# Mutating a minibinder against a Bacteroides pyogenes sigma factor

The target was an ECF-type RNA polymerase sigma factor from Bacteroides pyogenes, possibly a single domain of the full protein. Sigma factors direct bacterial RNA polymerase to promoters.

Target sequence: MENEIELIKGCRAGSDSARKQLYTLYSQRMLAVCFRYTGDMDAAHDVLHDAFIKIFTNFSFRGDSSLTTWITRVMVTQSIDYLRREKKMSRLVVHEEQLPEVPDLPDMRERRSPKSN

The binder had 74 residues and began as this sequence: MKKPIEQVIKEFVAALKREGEKMRAAGKSIEETFDAFNLLLADFAKENDATKEELDELAAALEKSFEAYKKSLQ

Predicted structure:
């Protein structure tokens, strides 16, 4: 078995083989972590993918915890950042506020409700 | 609105102890127990909107609790 030490050394060196091994070993376990935040599997895959890109771009594991716990912390951080960005997007998508409304209960078509601030 | 980190850590350690007892009673492996501990880390960090520093503290508490759990099996 290639041990955790060899995997870490390879990831620090930017080895594609080590990166693939790390992804293979952890991706399903960490998908579960991301899904606990997103509640949506497509979003969970996006967060996971982005987190692994960051791990591979700047592999900063220092050995002060197990590799599993460190990767979990990265996934949690990325998932919280995702939720914060989604929350900002939701607030920025304010209904354009056109108000033309007019009308009355029965029928205007469709339209569309009046603006209320 | 946000609990002090010391209270969150105390609650987290207690939850880890309960999870370890459940895992031992169910005959789960050490690896399954560690994975369950890390899922609890994720839950607590989410529920408490943990900062990076707070997450580091929770992770340290997890590692201590897991070492104690392993010793309790000896």
């Amino acid at each position: 078995m290639e041990n955790e030490i060899e995997l870490i050394k390879g990831c620090r060196a930017g080895s594609d083989s080590a990166r693939k091994q790390l992804y293979t070993l952890y991706s399903q376990r960490m998908l579960a972590v991301c899904f606990r935040y997103t509640g949506d599997m497509d979003a969970a895959h996006d967060v996971l993918h982005d987190a692994f890109i960051k791990i591979f771009t700047n592999f900063s594991f220092r050995g002060d915890s197990s590799l599993t716990t460190w990767i979990t912390r990265v996934m949690v951080t990325q998932s919280i950042d995702y939720l914060r960005r989604e929350k900002k997007m939701s607030r920025l998508v304010v209904h354009e506020e056109q108000l033309p409304e007019v009308p009355d209960l029965p029928d205007m078509r469709e339209r569309r409700s009046p603006k209320s601030n | 609105m946000k609990k002090p980190i010391e209270q969150v850590i105390k609650e987290f350690v207690a939850a880890l102890k309960r999870e370890g007892e459940k895992m031992r009673a169910a005959g789960k492996s050490i690896e399954e127990t560690f994975d369950a501990f890390n899922l609890l880390l994720a839950d607590f960090a989410k529920e408490n909107d943990a900062t990076k520093e707070e997450l580091d503290e929770l992770a340290a508490a997890l590692e201590k609790s897991f070492e104690a759990y392993k010793k309790s099996l000896q």

The site on the target was mostly helical. One stretch supplied Arg29, Ala32, Val33, Arg36 and Tyr37, and another supplied Thr68, Thr69, Thr72, Arg73, Val76, Thr77 and Ile80, with Ser65 and Ser66 in an adjoining loop. The binder faced this surface with its helices 2 and 3.

All structures and binding outcomes here were computed, and none was measured. Each trial mutated the binder and was compared with the parent sequence, meaning the best design up to that point.

## Around the target's serine loop and threonines

Trial 1 mutated phenylalanine 34 to asparagine in helix 2, where the aromatic ring had rested against target Ser66 and Thr68. Predicted binding was improved, and the mutation was carried forward. Asn34 formed a hydrogen bond with Ser66, while binder Asn38 gained contact with target Thr68 and Thr69. A salt bridge between binder Asp49 and target Arg84 disappeared. A small amide probably suited this hydroxyl-rich patch better than a large nonpolar ring.

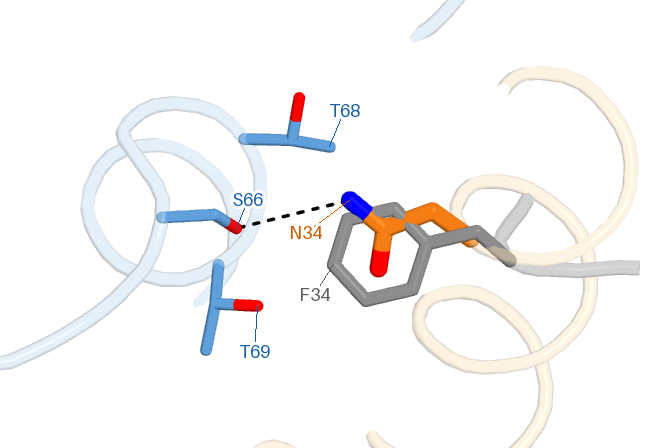
Phenylalanine 34 to asparagine beside target Ser66, Thr68 and Thr69, with the old side chain in gray, the new one in orange and target residues in blue. Here and below, any dashes link polar atoms that lie close in one sampled model; the text counts only contacts that most of the models share.

Trial 2 combined alanine 59 to glutamine with leucine 62 to tyrosine, both in helix 3. Ala59 had lain against target Arg73, and Leu62 had only grazed target Thr69. The modelled interface deteriorated sharply, and the pair was discarded. The variant could not be placed reliably on the target. Both replacements were larger and may have crowded the helix away from the surface, but neither could be blamed individually.

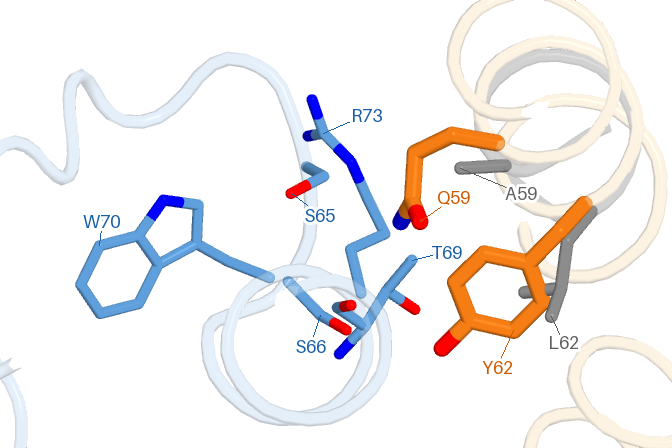
Alanine 59 to glutamine and leucine 62 to tyrosine, overlaid on the parent's pose, with target Ser65, Ser66, Thr69, Trp70 and Arg73.

Trial 3 paired glutamate 31 to glutamine with asparagine 38 to glutamine in helix 2. Glu31 had no consistent partner on the target, whereas Asn38 had touched target Thr68, Thr69 and Thr72 and hydrogen-bonded to the latter two. The variant outperformed the parent sequence in silico and replaced it. Gln38 kept the same contacts, and Gln31 brushed target Arg29. Binder Lys46 gained a hydrogen bond to the backbone of target Tyr37, while Asn34 lost its bond to Ser66. The longer amide at 38 may have let the helix settle differently, but the benefit could not be assigned to either mutation.

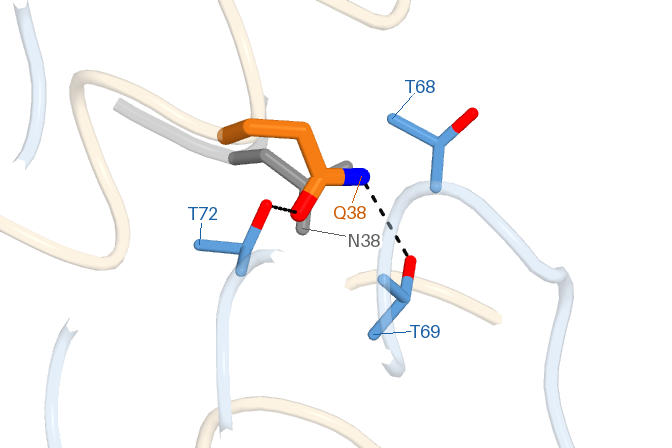
Asparagine 38 to glutamine with target Thr68, Thr69 and Thr72.

Trial 4 changed asparagine 34 to tyrosine. By then Asn34 made only slight contact with target Thr68. By the model, this variant was much less likely to bind, and Asn34 stayed. Tyr34 lay against Thr68 and hydrogen-bonded to target Ser66 and Thr69, so the contacts alone did not explain the result. Since both phenylalanine and tyrosine fared worse than asparagine, an aromatic ring was probably too bulky here.

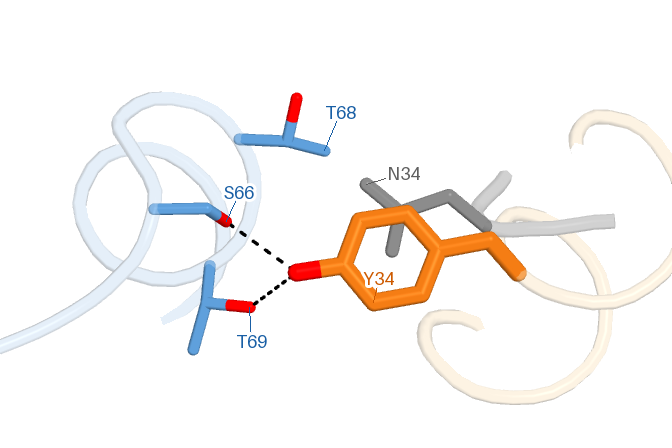
Asparagine 34 to tyrosine with target Ser66, Thr68 and Thr69.

Trial 5 mutated glutamate 63 to lysine in helix 3. Glu63 had touched target Ser65 and Thr69 and formed hydrogen bonds with Thr69 and with both the side chain and backbone of Ser66. Predicted binding was greatly reduced, so the glutamate was retained. No dependable binding arrangement emerged. A carboxylate can accept hydrogen bonds from hydroxyls and backbone amides, whereas lysine's charged amine can only donate them, which probably left it unable to take over this network.

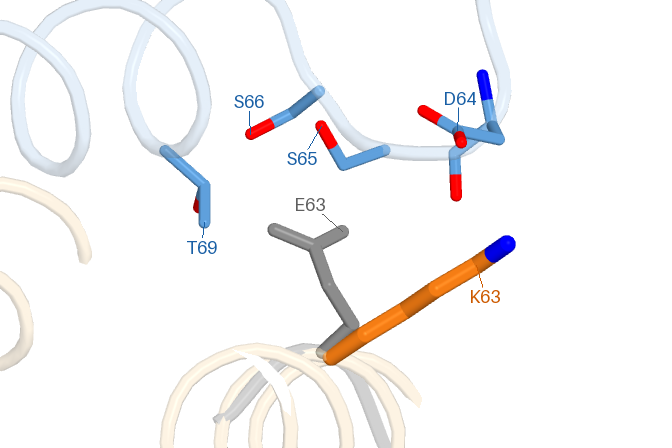
Glutamate 63 to lysine, overlaid on the parent's pose, with target Asp64, Ser65, Ser66 and Thr69.

## The salt bridges to target Arg36 and Arg73

Trial 6 reversed a charge in helix 2, mutating aspartate 43 to lysine. Asp43 had sat against target Arg36 and formed a salt bridge with it. Predicted binding was essentially unchanged, and the parent sequence was kept. Lys43 had no persistent target contact, while binder Ala42 moved into closer contact with target Tyr37. The salt bridge evidently contributed little, perhaps because it was exposed to water and the flexible lysine could turn away from the arginine.

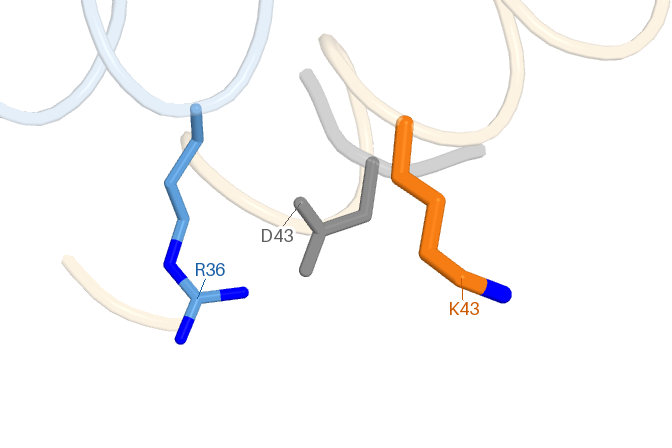
Aspartate 43 to lysine with target Arg36.

Trial 7 mutated aspartate 56 to tryptophan, at a helix 3 position that had formed a salt bridge with target Arg73. The variant underperformed in silico and was dropped. Trp56 lay against Arg73, but without the ionic pairing. Although an indole ring can stack favorably with arginine, here it seemed a poorer partner than a negative charge.

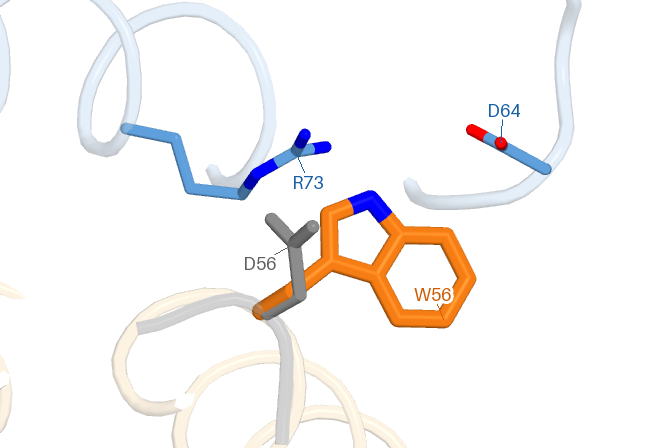
Aspartate 56 to tryptophan with target Asp64 and Arg73.

## Nonpolar contacts near target Val33 and Val76

Trial 8 changed alanine 42 to tryptophan in helix 2. The alanine's methyl group had been in light contact with target Val33, Tyr37 and Val76. The modelled interface deteriorated severely, and the mutation was not kept. The position of the binder on the target became uncertain. The space among these hydrophobic residues was probably far too small for an indole.

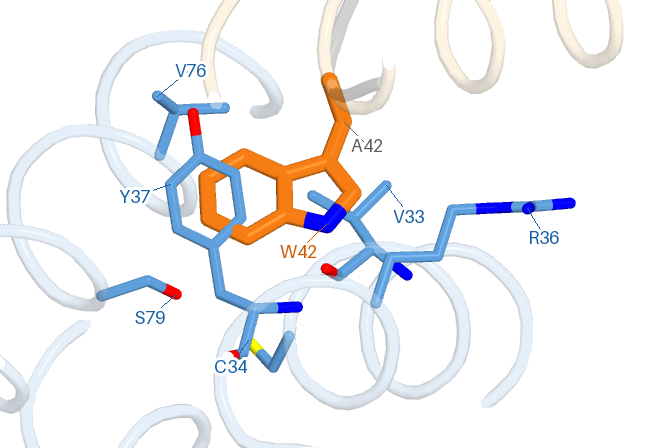
Alanine 42 to tryptophan, overlaid on the parent's pose, with target Val33, Cys34, Arg36, Tyr37, Val76 and Ser79.

Trial 9 mutated leucine 39 to glycine, removing a helix 2 side chain that had covered target Ala32, Val33 and Arg36. The variant was about as likely to bind as the parent sequence, by the model, and Leu39 remained. Gly39 only skimmed Arg36, and binder Lys46 lost its hydrogen bond to the backbone of target Tyr37. Despite its visible contacts, the leucine appeared to add little net benefit.

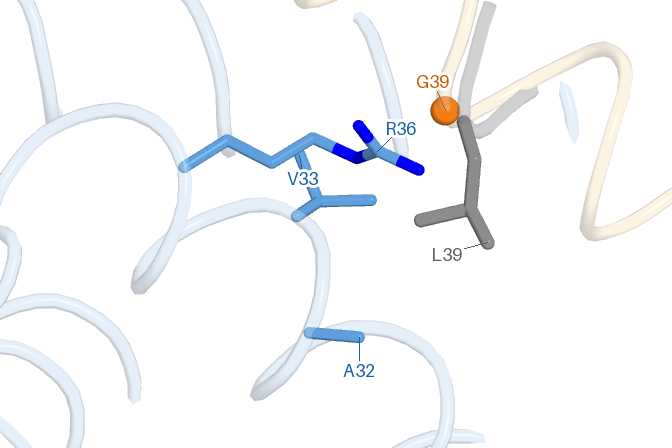
Leucine 39 to glycine with target Ala32, Val33 and Arg36.

Trial 10 mutated leucine 55 to alanine in helix 3, where the leucine had nestled against target Arg73 and Val76. Predicted binding fell steeply, and the leucine was kept. The variant had no well-defined placement on the target. Leu55 probably provided a hydrophobic anchor against the valine and the aliphatic part of the arginine, which a methyl group could not reach. It may also have supported the binder's own fold.

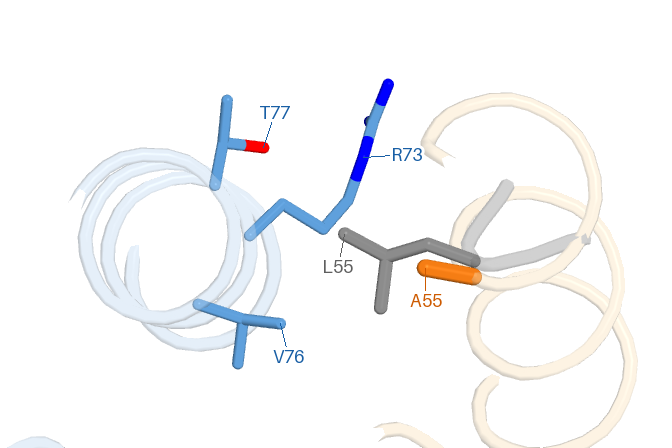
Leucine 55 to alanine, overlaid on the parent's pose, with target Arg73, Val76 and Thr77.

## Polar contacts at target Tyr37 and Ser66

Trial 11 changed lysine 46 to proline in helix 2. Lys46 had lain along target Tyr37, hydrogen-bonding to that residue's backbone and making a further bond to it through its own backbone. The variant underperformed by a wide margin in silico and was set aside. Pro46 had no lasting target contact, although binder Ala42 came closer to Tyr37. Proline lacks both lysine's reach and a backbone amide hydrogen, so it probably distorted the helix as well as removing the contacts.

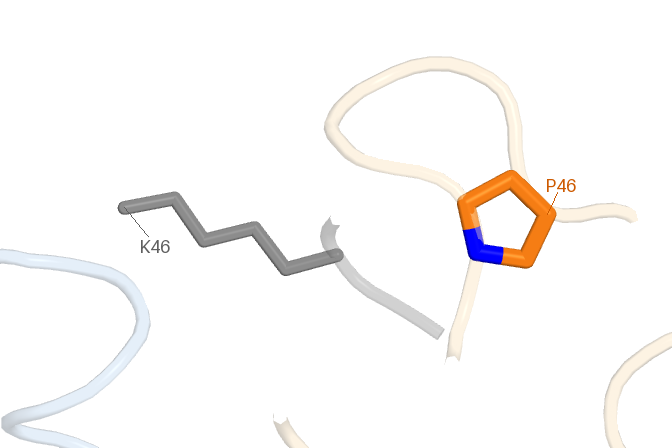
Lysine 46 to proline, with the parent binder overlaid on the new pose and no target residue near enough to be drawn.

Trial 12 mutated glutamate 63 to leucine, at the position that hydrogen-bonded to target Ser66 and Thr69 and touched Ser65. The model made this variant far less likely to bind, and Glu63 again stayed. As with lysine, no credible arrangement of the complex was found. Leucine added no positive charge, so the shared cause was more plausibly the loss of the carboxylate and its hydrogen bonds.

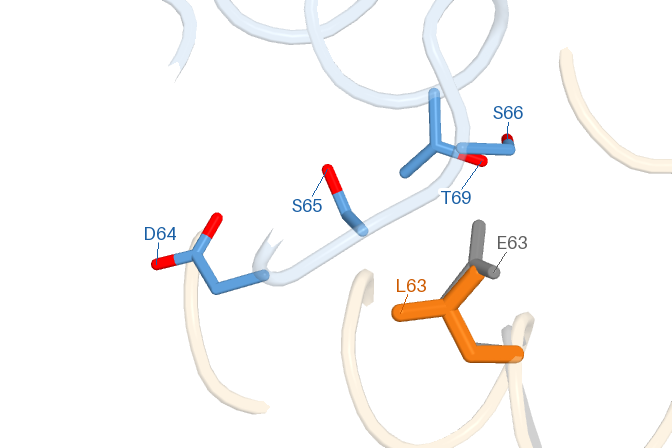
Glutamate 63 to leucine, overlaid on the parent's pose, with target Asp64, Ser65, Ser66 and Thr69.

## Helix 2 along target Val33, Arg36 and Tyr37

Trial 13 combined leucine 39 to tryptophan with alanine 42 to methionine. Leu39 had contacted target Ala32, Val33 and Arg36, and Ala42 had lightly met target Val33, Tyr37 and Val76. Predicted binding was reduced, and neither mutation was carried forward. Trp39 kept the leucine's partners, and Met42 pressed against Val33, Arg36, Tyr37 and Val76. Binder Lys46 lost its hydrogen bond to the Tyr37 backbone. The combined bulk may have propped the helix away from the target, though the two effects could not be separated.

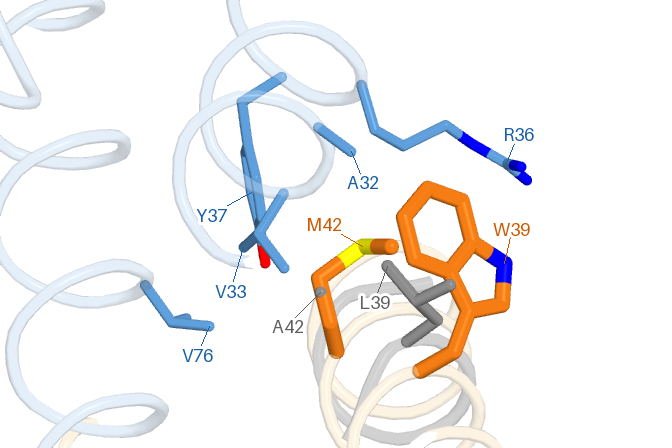
Leucine 39 to tryptophan and alanine 42 to methionine with target Ala32, Val33, Arg36, Tyr37 and Val76.

Trial 14 mutated leucine 39 to phenylalanine, with no other change at this contact with target Ala32, Val33 and Arg36. The modelled interface deteriorated, so the parent sequence stood. Phe39 touched the same residues, and the bond from binder Lys46 to the backbone of target Tyr37 was again missing. That loss was not a sufficient explanation, since the glycine variant had shared it without penalty. Position 39 seemed to tolerate a smaller residue more readily than an aromatic ring.

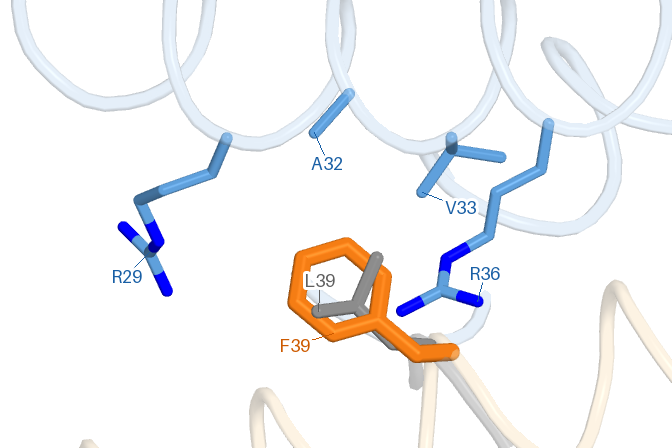
Leucine 39 to phenylalanine with target Arg29, Ala32, Val33 and Arg36.

Trial 15 changed lysine 46 to glutamine, replacing the residue that lay along target Tyr37 and hydrogen-bonded to it. This variant was less likely to bind, by the model, and was rejected. Gln46 still touched Tyr37 but made neither kind of hydrogen bond. Lysine's length and charged tip probably suited this spot better. The penalty was milder than for proline, consistent with glutamine preserving the helix and some contact.

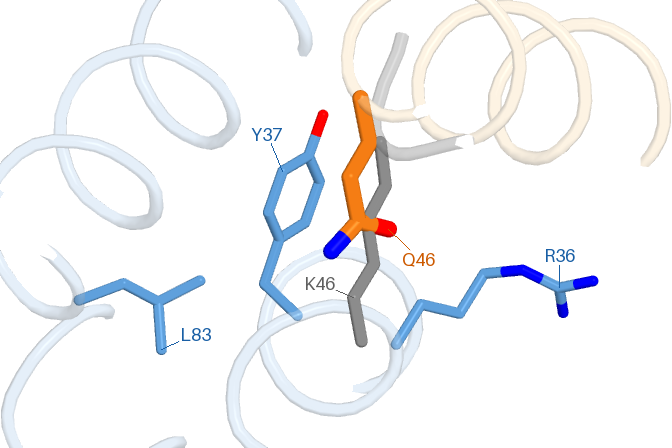
Lysine 46 to glutamine with target Arg36, Tyr37 and Leu83.

Trial 16 mutated alanine 42 to valine, where the alanine had only just reached target Val33, Tyr37 and Val76. The modelled interface improved, and the mutation was kept. Val42 fitted against target Val33, Arg36 and Tyr37. The backbone of binder Lys46 lost its hydrogen bond to Tyr37, but the lysine's bond to the target backbone survived. A compact branched side chain probably filled space that alanine left empty, without the crowding inferred for tryptophan and, less certainly, methionine.

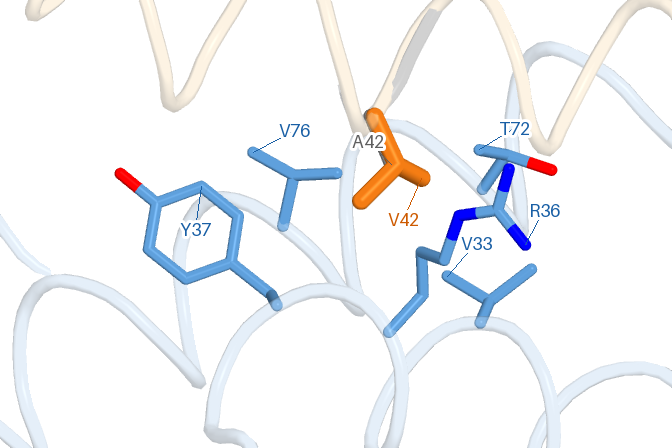
Alanine 42 to valine, with the parent binder overlaid on the new pose, beside target Val33, Arg36, Tyr37, Thr72 and Val76.

## The resulting design and the target's preferences

The best design came from trial 16 and carried glutamate 31 to glutamine, phenylalanine 34 to asparagine, asparagine 38 to glutamine and alanine 42 to valine. It far outperformed the starting design in silico, and its interface was predicted with confidence.

Final sequence: MKKPIEQVIKEFVAALKREGEKMRAAGKSIQETNDAFQLLLVDFAKENDATKEELDELAAALEKSFEAYKKSLQ

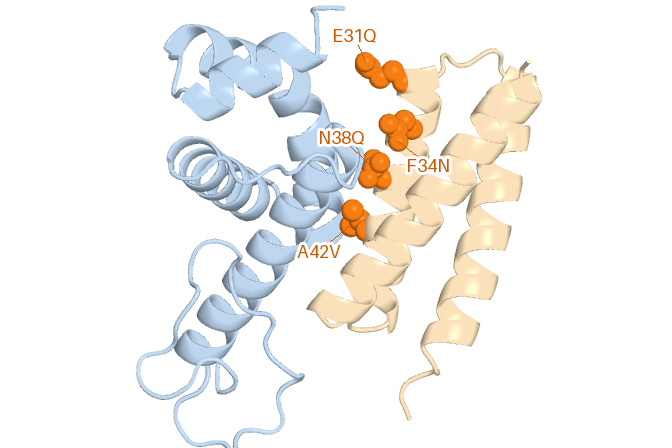
The whole final complex, with the target in pale blue, the binder in pale orange and side chains that differ from the start as orange spheres.

On binder helix 3, the predictions favored a carboxylate at 63 for target Ser66 and Thr69, a leucine-sized hydrophobic residue at 55 against Arg73 and Val76, and an acidic residue at 56 to pair with Arg73. On helix 2, they favored valine at 42 against target Val33, Arg36 and Tyr37, lysine at 46 along Tyr37, and a small polar residue at 34. Glutamines at 31 and 38, facing target Arg29 and the threonines respectively, were supported only as a pair. Binder Asp35 formed a salt bridge with Arg29, but its importance was untested. Leu39 and Asp43 contacted the target, yet each could be replaced with little predicted change.

The predictions disfavored aromatic rings at binder positions 34, 39, 42 and 56, proline or glutamine at 46, shortening Leu55, replacing Glu63 with lysine or leucine, and enlarging 59 and 62 together. Overall, they favored a binder that met the target's hydroxyls with hydrogen-bonding groups and its valines with closely fitting aliphatic side chains.